# An antibody Fv against a TrmH family methyltransferase

The target is a TrmH family tRNA/rRNA methyltransferase from Candidatus Ornithobacterium hominis, possibly a single domain of the protein.

Target sequence: MIRFSQIYTKIEEMLHQLNHEEIRIKEKEFEIILVLCNIEKTQNVGMILRSAVISGVAEVYTMGESNYPTHKLKKISRNAENFLSLKKNSIESLEENFPREKFTWAALEYTDESSAIENFKALKNILLFVGNEKRGIPEEILNKTDVHLHLEMYGNISSYNVAVATSIALYQLRL

Starting Fv: VH: QVQLKQSGPGLVQPGGSLSITCTVSGFKHNKFNAHWVRQSPGKGLEWLGVIWHNGNTDYNTPFTSRLSINKDNSKSQVFFKMNSLQSNDTAIYYCARARSLSHPYLNYWGQGTLVTVSA VL: DIQMTQSPVILSVSPGERVSFSCRASQSVSDEVHWYQQRTNGSPRLLIKYATELYSGIPSRFSGSGSGTDFTLSINSVESEDIADYYCQQTDELPLTFGAGTKLELK

Modelled complex:
């Protein structure tokens, strides 16, 4: 009776063929740094972290007073925080660390100045700001960004959820 | 330069209709929320209604039966129409909007349209 | 509807004085209060958003405070160009409502 030794060998061959280390991970042409402005709900932050890891975001910063309970964050993000930690930051520190000659400062928000994100072509690394669930991005931050990017809305719903919008934007930026 | 330009002043007979066009310029695209506010000696600043970026409207309750707000997205124009005007509808009428769809406060205001309802 | 009550009706001050404008909501509106200035023959101009946040391009002599039901706009040193009417507005719920305004005039 064959069978267990041949089965194990075949399984090992399948596992080898399915080993993700042999699948090329698409190389990044530029870095994305993500800044979460006053996001209130841990659920949205956790969902954003999952998308950020998958999209190859280099760092994620938070601005504002909100705290995100670690156990809830791990559960929602499926432990994406093991690959990409949240760090609090200030606008002053961001200006020091992400200079305009190396980074395009972009706001994900539908404004009077915004352009559809599919028409944006990254020439540099990107510092991408995303805003509060209800209030969007603060005026003072909008004033400091080089470009405003939006997702077109074709249906009757008033706006995208911030985690969904961020995920779509990150996907679009990597195309 | 962002501008909201309103059609000029009006003289309306009692029972007549008012139409104001608010034209938005200096913007690249056509999605915005537009609010209408009037100002009178008797009631000060009074919010009349809003047309949302998706075309839905909300009107202040006293005006629901006689107010209609529409927009033409391709021309960045908002049309305000109010029927059955009386003397207490004499006011300056403003269109206003935010800079971002997410902001509830009104960054940009039209120049106002003085409407006089004469006997 | 949420009533916004402003006081006083008129403020008369000398140039350089500090002045404060009061606005009270008939129910909590959290920080959803915004302040506007309107000069004679002009349109309203946004000064303060979300009770305390100075709008871009507004002089730093303007400030706002409060949350819930009681809100204050302040000018720490009044200038002649500040002669205007001042209005608070709530955006917590529809219909949006304004206070009746406070007129600022110089002695």
């Amino acid at each position: 009776m064959i069978r267990f030794s041949q089965i194990y060998t075949k399984i090992e061959e399948m596992l080898h063929q399915l080993n993700h280390e042999e699948i090329r991970i698409k190389e990044k042409e530029f870095e994305i740094i993500l800044v979460l402005c006053n996001i209130e709900k841990t659920q949205n932050v956790g969902m954003i972290l999952r998308s950020a890891v998958i999209s190859g975001v280099a760092e994620v910063y938070t601005m504002g007073e909100s705290n995100y309970p670690t156990h809830k964050l791990k559960k929602i993000s499926r432990n994406a925080e093991n690959f990409l930690s949240l760090k609090k930051n200030s606008i002053e520190s961001l200006e020091e660390n992400f200079p305009r000659e190396k980074f395009t400062w972009a706001a994900l928000e539908y404004t009077d100045e915004s352009s559809a994100i599919e028409n944006f072509k990254a020439l540099k690394n990107i510092l991408l700001f995303v805003g509060n669930e209800k209030r969007g991005i603060p005026e003072e931050i909008l004033n400091k960004t080089d470009v405003h990017l939006h997702l077109e809305m074709y249906g009757n719903i008033s706006s995208y959820n911030v985690a969904v919008a961020t995920s779509i934007a990150l996907y679009q930026l990597r195309l | 330069q962002v501008q909201l330009k309103q059609s000029g002043p009006g003289l309306v007979q009692p029972g007549g209709s008012l139409s104001i066009t608010c034209t938005v310029s200096g913007f690249k695209h056509n999605k915005f929320n537009a609010h209408w506010v009037r100002q009178s000696p008797g009631k000060g600043l009074e919010w009349l209604g809003v047309i949302w970026h998706n075309g839905n409207t909300d009107y202040n309750t006293p005006f629901t039966s006689r107010l209609s707000i529409n927009k033409d997205n391709s021309k960045s124009q908002v049309f305000f129409k109010m029927n059955s005007l009386q003397s207490n509808d004499t006011a300056i009428y403003y269109c206003a909007r935010a800079r971002s769809l997410s902001h509830p406060y009104l960054n940009y205001w039209g120049q106002g349209t003085l409407v006089t309802v004469s006997a | 509807d949420i009533q916004m009550t402003q006081s006083p009706v008129i403020l008369s001050v000398s140039p350089g004085e500090r002045v404060s404008f009061s606005c009270r909501a008939s129910q909590s509106v959290s920080d959803e209060v915004h302040w506007y200035q309107q000069r004679t023959n002009g349109s309203p101009r946004l000064l303060i958003k979300y009770a305390t946040e100075l709008y871009s391009g507004i002089p730093s002599r303007f400030s706002g405070s409060g949350s819930g039901t009681d809100f204050t706009l302040s000018i720490n040193s009044v200038e002649s160009e500040d002669i205007a009417d001042y209005y608070c507005q709530q955006t917590d719920e529809l219909p949006l409502t304004f206070g009746a305004g406070t007129k600022l005039e110089l002695k």

The site consists mostly of loops, spanning Y110 to S114, K134 to P138 and H150 to S158. Beside them lie the strand residues E109 and H148 and the helical residues E139, E140, L142 and N143.

Antibody residues carry H: for the heavy chain or L: for the light chain, and target residues have no prefix. Numbering is sequential along each chain rather than following an antibody scheme. All structures and binding outcomes here are predictions, with no experimental measurements behind them.

## Design 1: H:R99V

Valine replaces H:R99 in CDR-H3. The arginine forms salt bridges with D112, E113 and E139, a hydrogen bond with N143, and a backbone-to-backbone hydrogen bond with D112.

Predicted affinity falls sharply, and the starting Fv remains the running best. No reliable complex emerges, but a short, neutral side chain presumably cannot replace a cation that reaches several carboxylates.

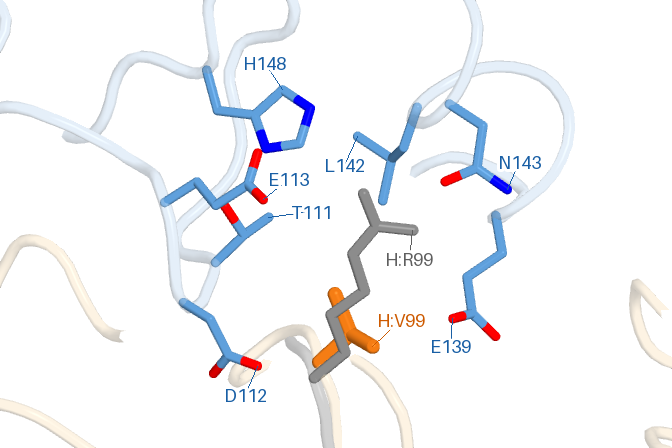
H:R99V is shown near D112, E113, E139 and N143, with the old side chain gray, the new one orange and target residues blue. The close-ups each come from a single predicted structure, whose polar contacts are dashed; the text goes by what most predictions agree on, which may be fewer bonds.

## Design 2: L:Y50L

L:Y50, in CDR-L2, rests against R135 and here becomes leucine.

The design underperforms the starting Fv badly in silico and is dropped. Its binding geometry is uncertain. An aromatic face suits the flat, charged end of an arginine, which may be what leucine lacks.

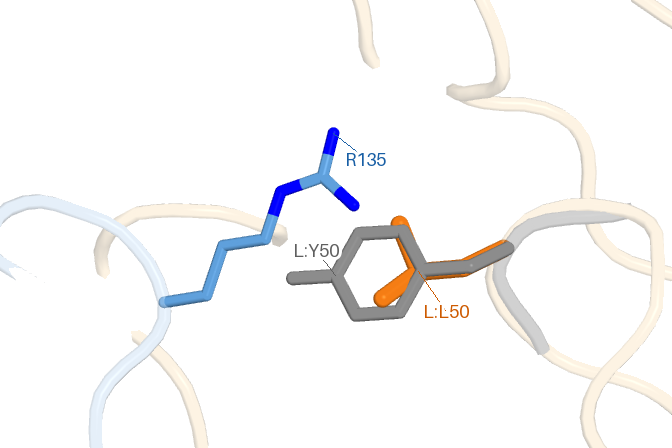
L:Y50L is shown beside R135, with the variant laid onto the earlier design's pose.

## Design 3: H:R97K

H:R97, at the base of CDR-H3, only grazes D112. The mutation to lysine keeps its positive charge.

This change is expected to enhance affinity, and it becomes the running best. H:K97 forms a salt bridge with D112, while H:R99 loses its own bridge to that aspartate and H:Y108 loses a hydrogen bond to it. Lysine's compact charged tip probably meets D112 more comfortably from this position.

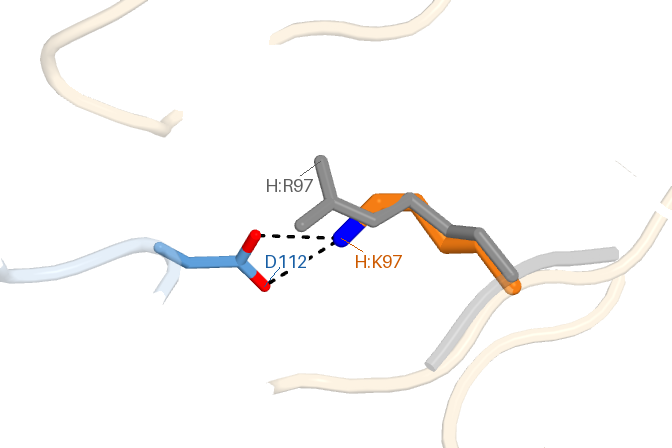
H:R97K is shown next to D112.

## Design 4: H:Y105I

In the running best, H:Y105 of CDR-H3 hydrogen-bonds to E139. Isoleucine takes its place.

The result is inferior by the score and is not kept. H:I105 has no lasting contact with the target, and H:H103 loses its hydrogen bonds to E139 and the I137 backbone. New contacts, including a salt bridge from L:K49 to E139, do not compensate. The tyrosine likely both binds E139 and supports the neighboring part of the loop.

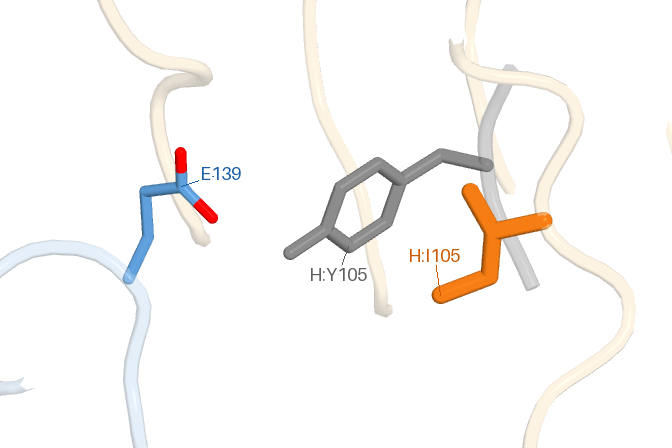
H:Y105I is shown near E139.

## Design 5: H:N54P

Proline is substituted for H:N54, a CDR-H2 residue that hydrogen-bonds to the backbone of N156.

Predicted affinity is essentially unchanged, so the running best keeps its asparagine. The proline lies against N156, and H:K31 gains contact with M153. Packing appears to be a fair exchange for the hydrogen bond here.

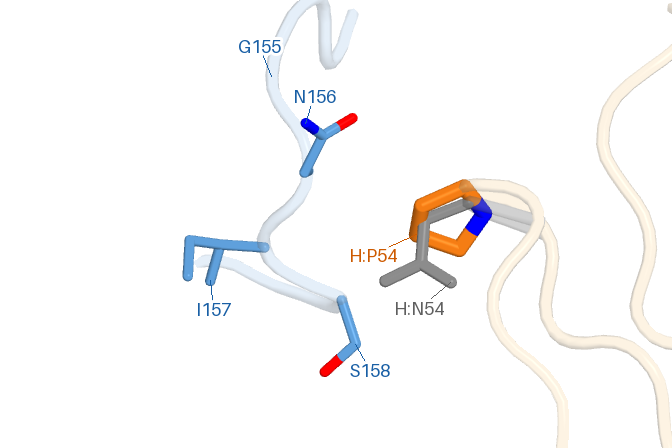
H:N54P is shown beside the loop from G155 to S158.

## Design 6: H:Y105L and H:Y108F

H:Y105, the hydrogen-bond partner of E139, becomes leucine. H:Y108, now only brushing D112, becomes phenylalanine.

Together they are expected to reduce affinity greatly, and neither is retained. The complex cannot be modelled with confidence. Losing the hydroxyl at H:105 plausibly contributes, as with isoleucine, but the effects of the two mutations cannot be separated.

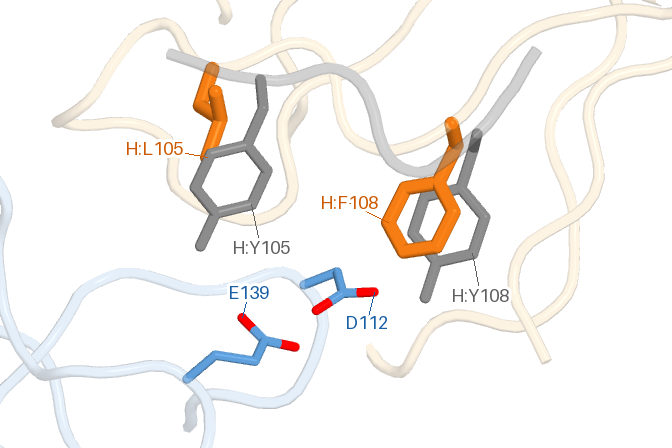
H:Y105L and H:Y108F are shown with E139 and D112.

## Design 7: H:K28R and H:Y105N

H:K28, in CDR-H1, lies against E113 and shares a backbone hydrogen bond with D112. It becomes arginine, while asparagine replaces H:Y105, the partner of E139.

The pair underperforms the running best in silico and is set aside. H:R28 keeps the lysine's contacts and adds a hydrogen bond to the E113 backbone. H:N105 makes no persistent contact, H:H103 again loses its bonds to I137 and E139, and L:E32 loses a salt bridge with R135. The resemblance to H:Y105I suggests that polarity without tyrosine's reach is insufficient, although H:K28R is not tested alone.

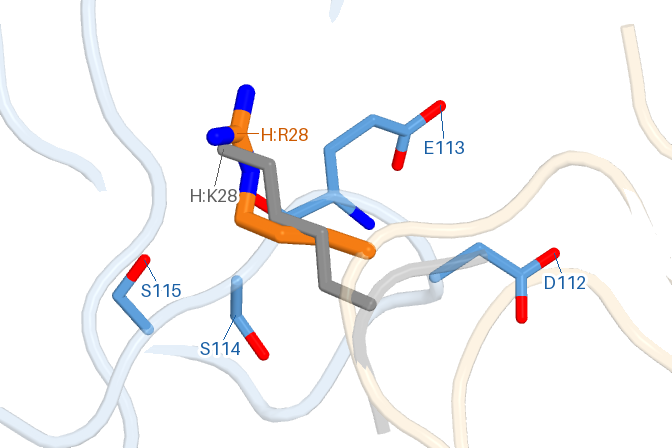
H:K28R is shown beside D112, E113, S114 and S115.

## Design 8: H:S100R

The small CDR-H3 residue H:S100 sits against E109 and hydrogen-bonds to it. The mutation introduces arginine.

By the score, the design is about level with the running best and does not replace it. H:R100 forms salt bridges with E109 and E139 and a hydrogen bond to the I137 backbone. In CDR-H2, however, H:H53 loses its contact with M153 and its bond to S158, and H:N54 loses its bond to N156. The charge suits this acidic patch, but accommodating the larger residue seems to cost as much as it gains.

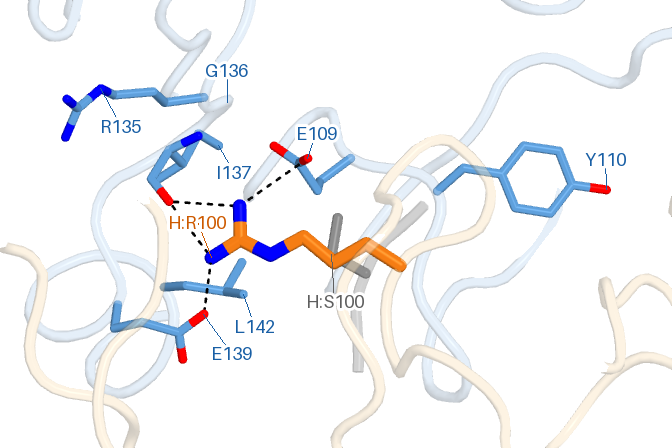
H:S100R is shown among E109, I137, E139 and L142.

## Design 9: H:S100E

The same serine, with its hydrogen bond to E109, now becomes glutamate.

A steep fall in predicted affinity follows, and the serine stays. H:E100 touches E109 and L142 but brings its negative charge close to E139. Hydrogen bonds from H:H103 to I137 and E139, and from H:H53 to S158, disappear. Repulsion is the likely cause, since the oppositely charged arginine is tolerated.

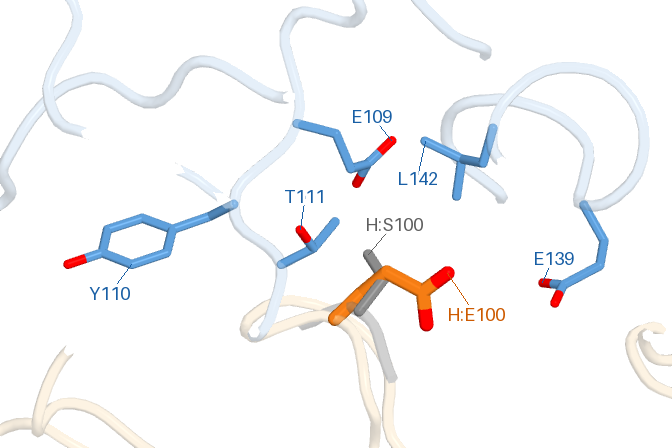
H:S100E is shown near E109, E139 and L142.

## Design 10: H:R99I

In the running best, H:R99 bridges E113 and E139, hydrogen-bonds to N143 and pairs with the D112 backbone. Here it becomes isoleucine.

The mutation is expected to reduce affinity and is discarded. H:I99 preserves the backbone bond and leans on E139, but the salt bridges and the bond to N143 are gone. H:N107 and L:Y55 gain hydrogen bonds to E139 as H:H103 loses one. Nonpolar contact appears to be an incomplete substitute for charge pairing.

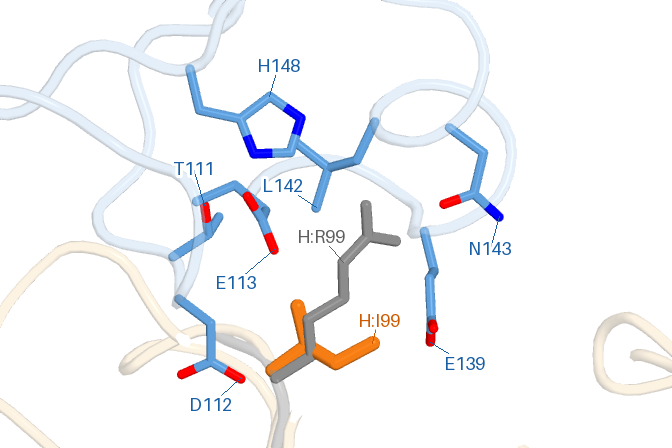
H:R99I is shown among D112, E113, E139 and N143.

## Design 11: H:R99Y

Tyrosine replaces H:R99, the residue that links D112, E113, E139 and N143.

This design is far inferior by the score, leaving the running best unchanged. It yields no dependable pose to inspect. Valine, isoleucine and tyrosine all lack a positive charge and all lose ground, which suggests that size or a hydroxyl cannot stand in for the cation.

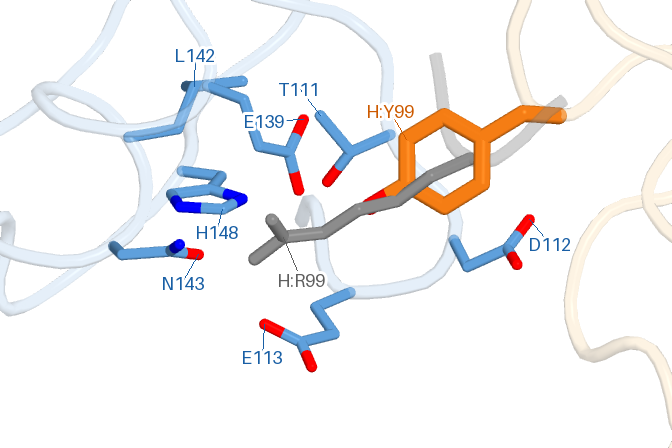
H:R99Y is shown with D112, E113, E139 and N143.

## Design 12: H:H29N and L:L96S

H:H29, in CDR-H1, contacts Y110 and D112 and hydrogen-bonds to the T111 backbone. It becomes asparagine, while L:L96, a CDR-L3 residue with no stable target contact, becomes serine.

Predicted affinity rises, and both mutations enter the running best. H:N29 gives up the D112 contact, keeps those with Y110 and T111, and adds hydrogen bonds to the backbone and side chain of S114. Nearby, H:K28 gains contact with S114 and S115, and H:K31 with M153. L:S96 also stays clear of the target. A small amide plausibly suits this polar loop, but neither mutation can be credited alone.

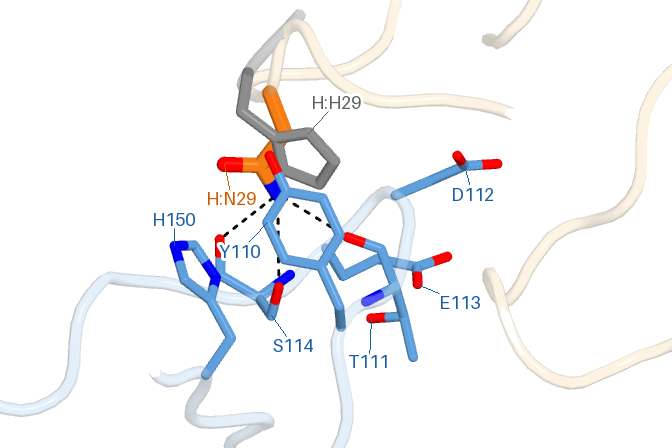
H:H29N is shown beside Y110, T111, D112 and S114.

## Design 13: H:K31I and H:N107H

H:K31, in CDR-H1, lies against Y110 and M153, makes backbone-mediated hydrogen bonds with both, and forms a salt bridge with E152. It becomes isoleucine, and H:N107, in marginal contact with E139, becomes histidine.

In silico the combination underperforms, so it is not carried forward. H:I31 retains only the packing against Y110, and H:H107 has no consistent target contact. Losing the lysine's reach and charge is a reasonable explanation, though the histidine may share responsibility.

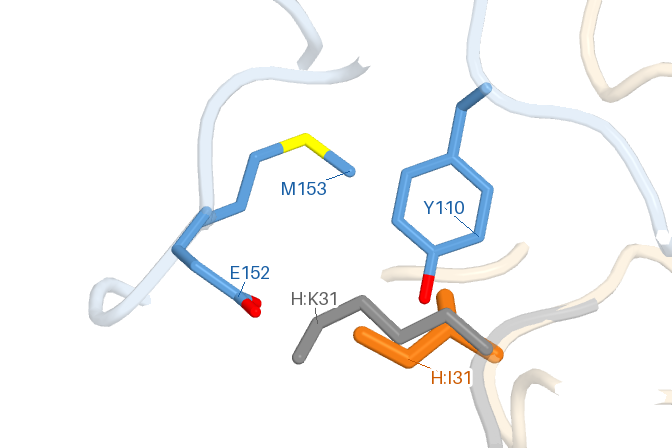
H:K31I is shown near Y110, E152 and M153.

## Design 14: H:H103Y

H:H103, in CDR-H3, rests against E139 and hydrogen-bonds to it and to the I137 backbone. The replacement is tyrosine.

The design outperforms the running best in silico and succeeds it. H:Y103 hydrogen-bonds to the backbones of I137 and E139 and packs against both E139 and L142. H:N107 and L:Y55 gain hydrogen bonds to E139, while H:K28 loses contact with S114 and S115. The longer aromatic residue probably helps by covering the hydrophobic L142 while still satisfying backbone groups.

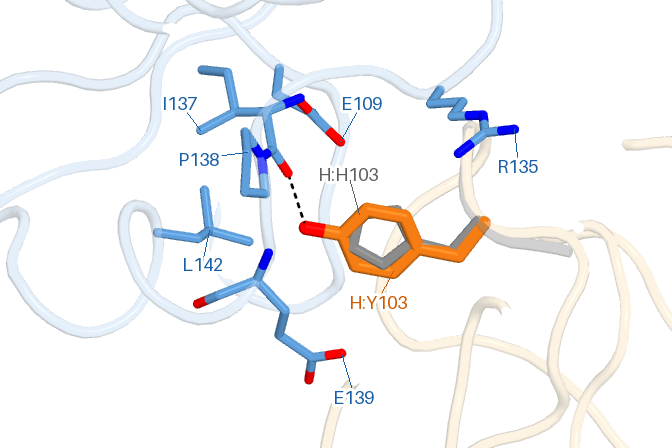
H:H103Y is shown among I137, P138, E139 and L142.

## Design 15: H:F27H and H:S100W

H:F27, which lies against D112 from CDR-H1, becomes histidine. Tryptophan replaces H:S100, which hydrogen-bonds to E109 and the Y110 backbone.

The pair is expected to reduce affinity severely, and the running best stands. H:H27 still touches D112. H:W100 contacts E109, T111 and L142 but makes neither of the serine's hydrogen bonds. The salt bridge from H:K31 to E152 and the bond from H:N107 to E139 are also lost. Bulk without a compensating positive charge may fit poorly at H:100, although a cost from H:F27H cannot be excluded.

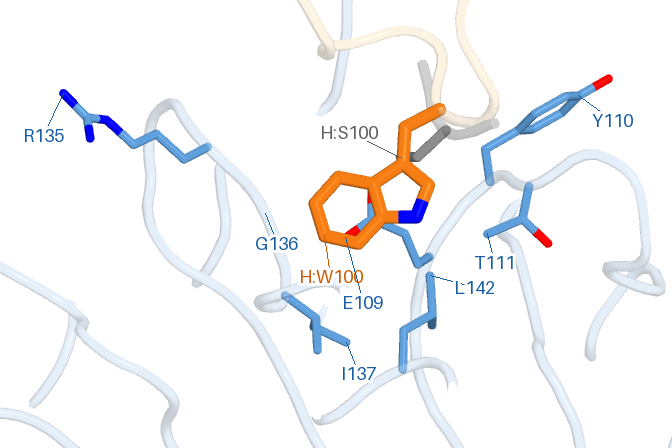
H:S100W is shown beside E109, Y110, T111 and L142.

## The resulting Fv

The overall best is design 14, which carries H:H29N, H:R97K, H:H103Y and L:L96S. It is far superior to the starting Fv by the score, and its interface is predicted with confidence.

Final Fv: VH: QVQLKQSGPGLVQPGGSLSITCTVSGFKNNKFNAHWVRQSPGKGLEWLGVIWHNGNTDYNTPFTSRLSINKDNSKSQVFFKMNSLQSNDTAIYYCAKARSLSYPYLNYWGQGTLVTVSA VL: DIQMTQSPVILSVSPGERVSFSCRASQSVSDEVHWYQQRTNGSPRLLIKYATELYSGIPSRFSGSGSGTDFTLSINSVESEDIADYYCQQTDELPSTFGAGTKLELK

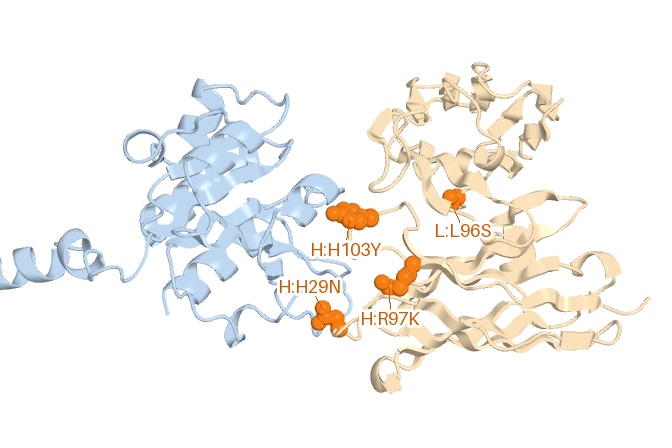
The whole final complex is shown with the target pale blue, the binder pale orange and the side chains that differ from the start as orange spheres.

## What this target wants from a binder

The predictions favor a CDR-H3 that answers the target's acidic cluster with well-placed positive charges: lysine at H:97 for D112, and arginine at H:99 for E113 and E139. They favor tyrosine at H:103 to cover L142 and bind the neighboring backbone, and at H:105 to reach E139. At H:100, serine suffices to hydrogen-bond with E109, and arginine brings no net gain.

Around this core, the models favor an aromatic L:Y50 against R135, flanked by the acidic L:D31 and L:E32, which are never varied. Paired mutations give more tentative support to asparagine at H:29 for the T111 to S114 loop and lysine at H:31 for E152. H:54 accepts either asparagine or proline.

The predictions argue against neutral replacements for H:R99, shorter side chains in place of H:Y105 or L:Y50, and negative charge at H:100, where uncharged bulk is also suspect. A new contact appears worthwhile only when it outweighs what the rest of the interface gives up.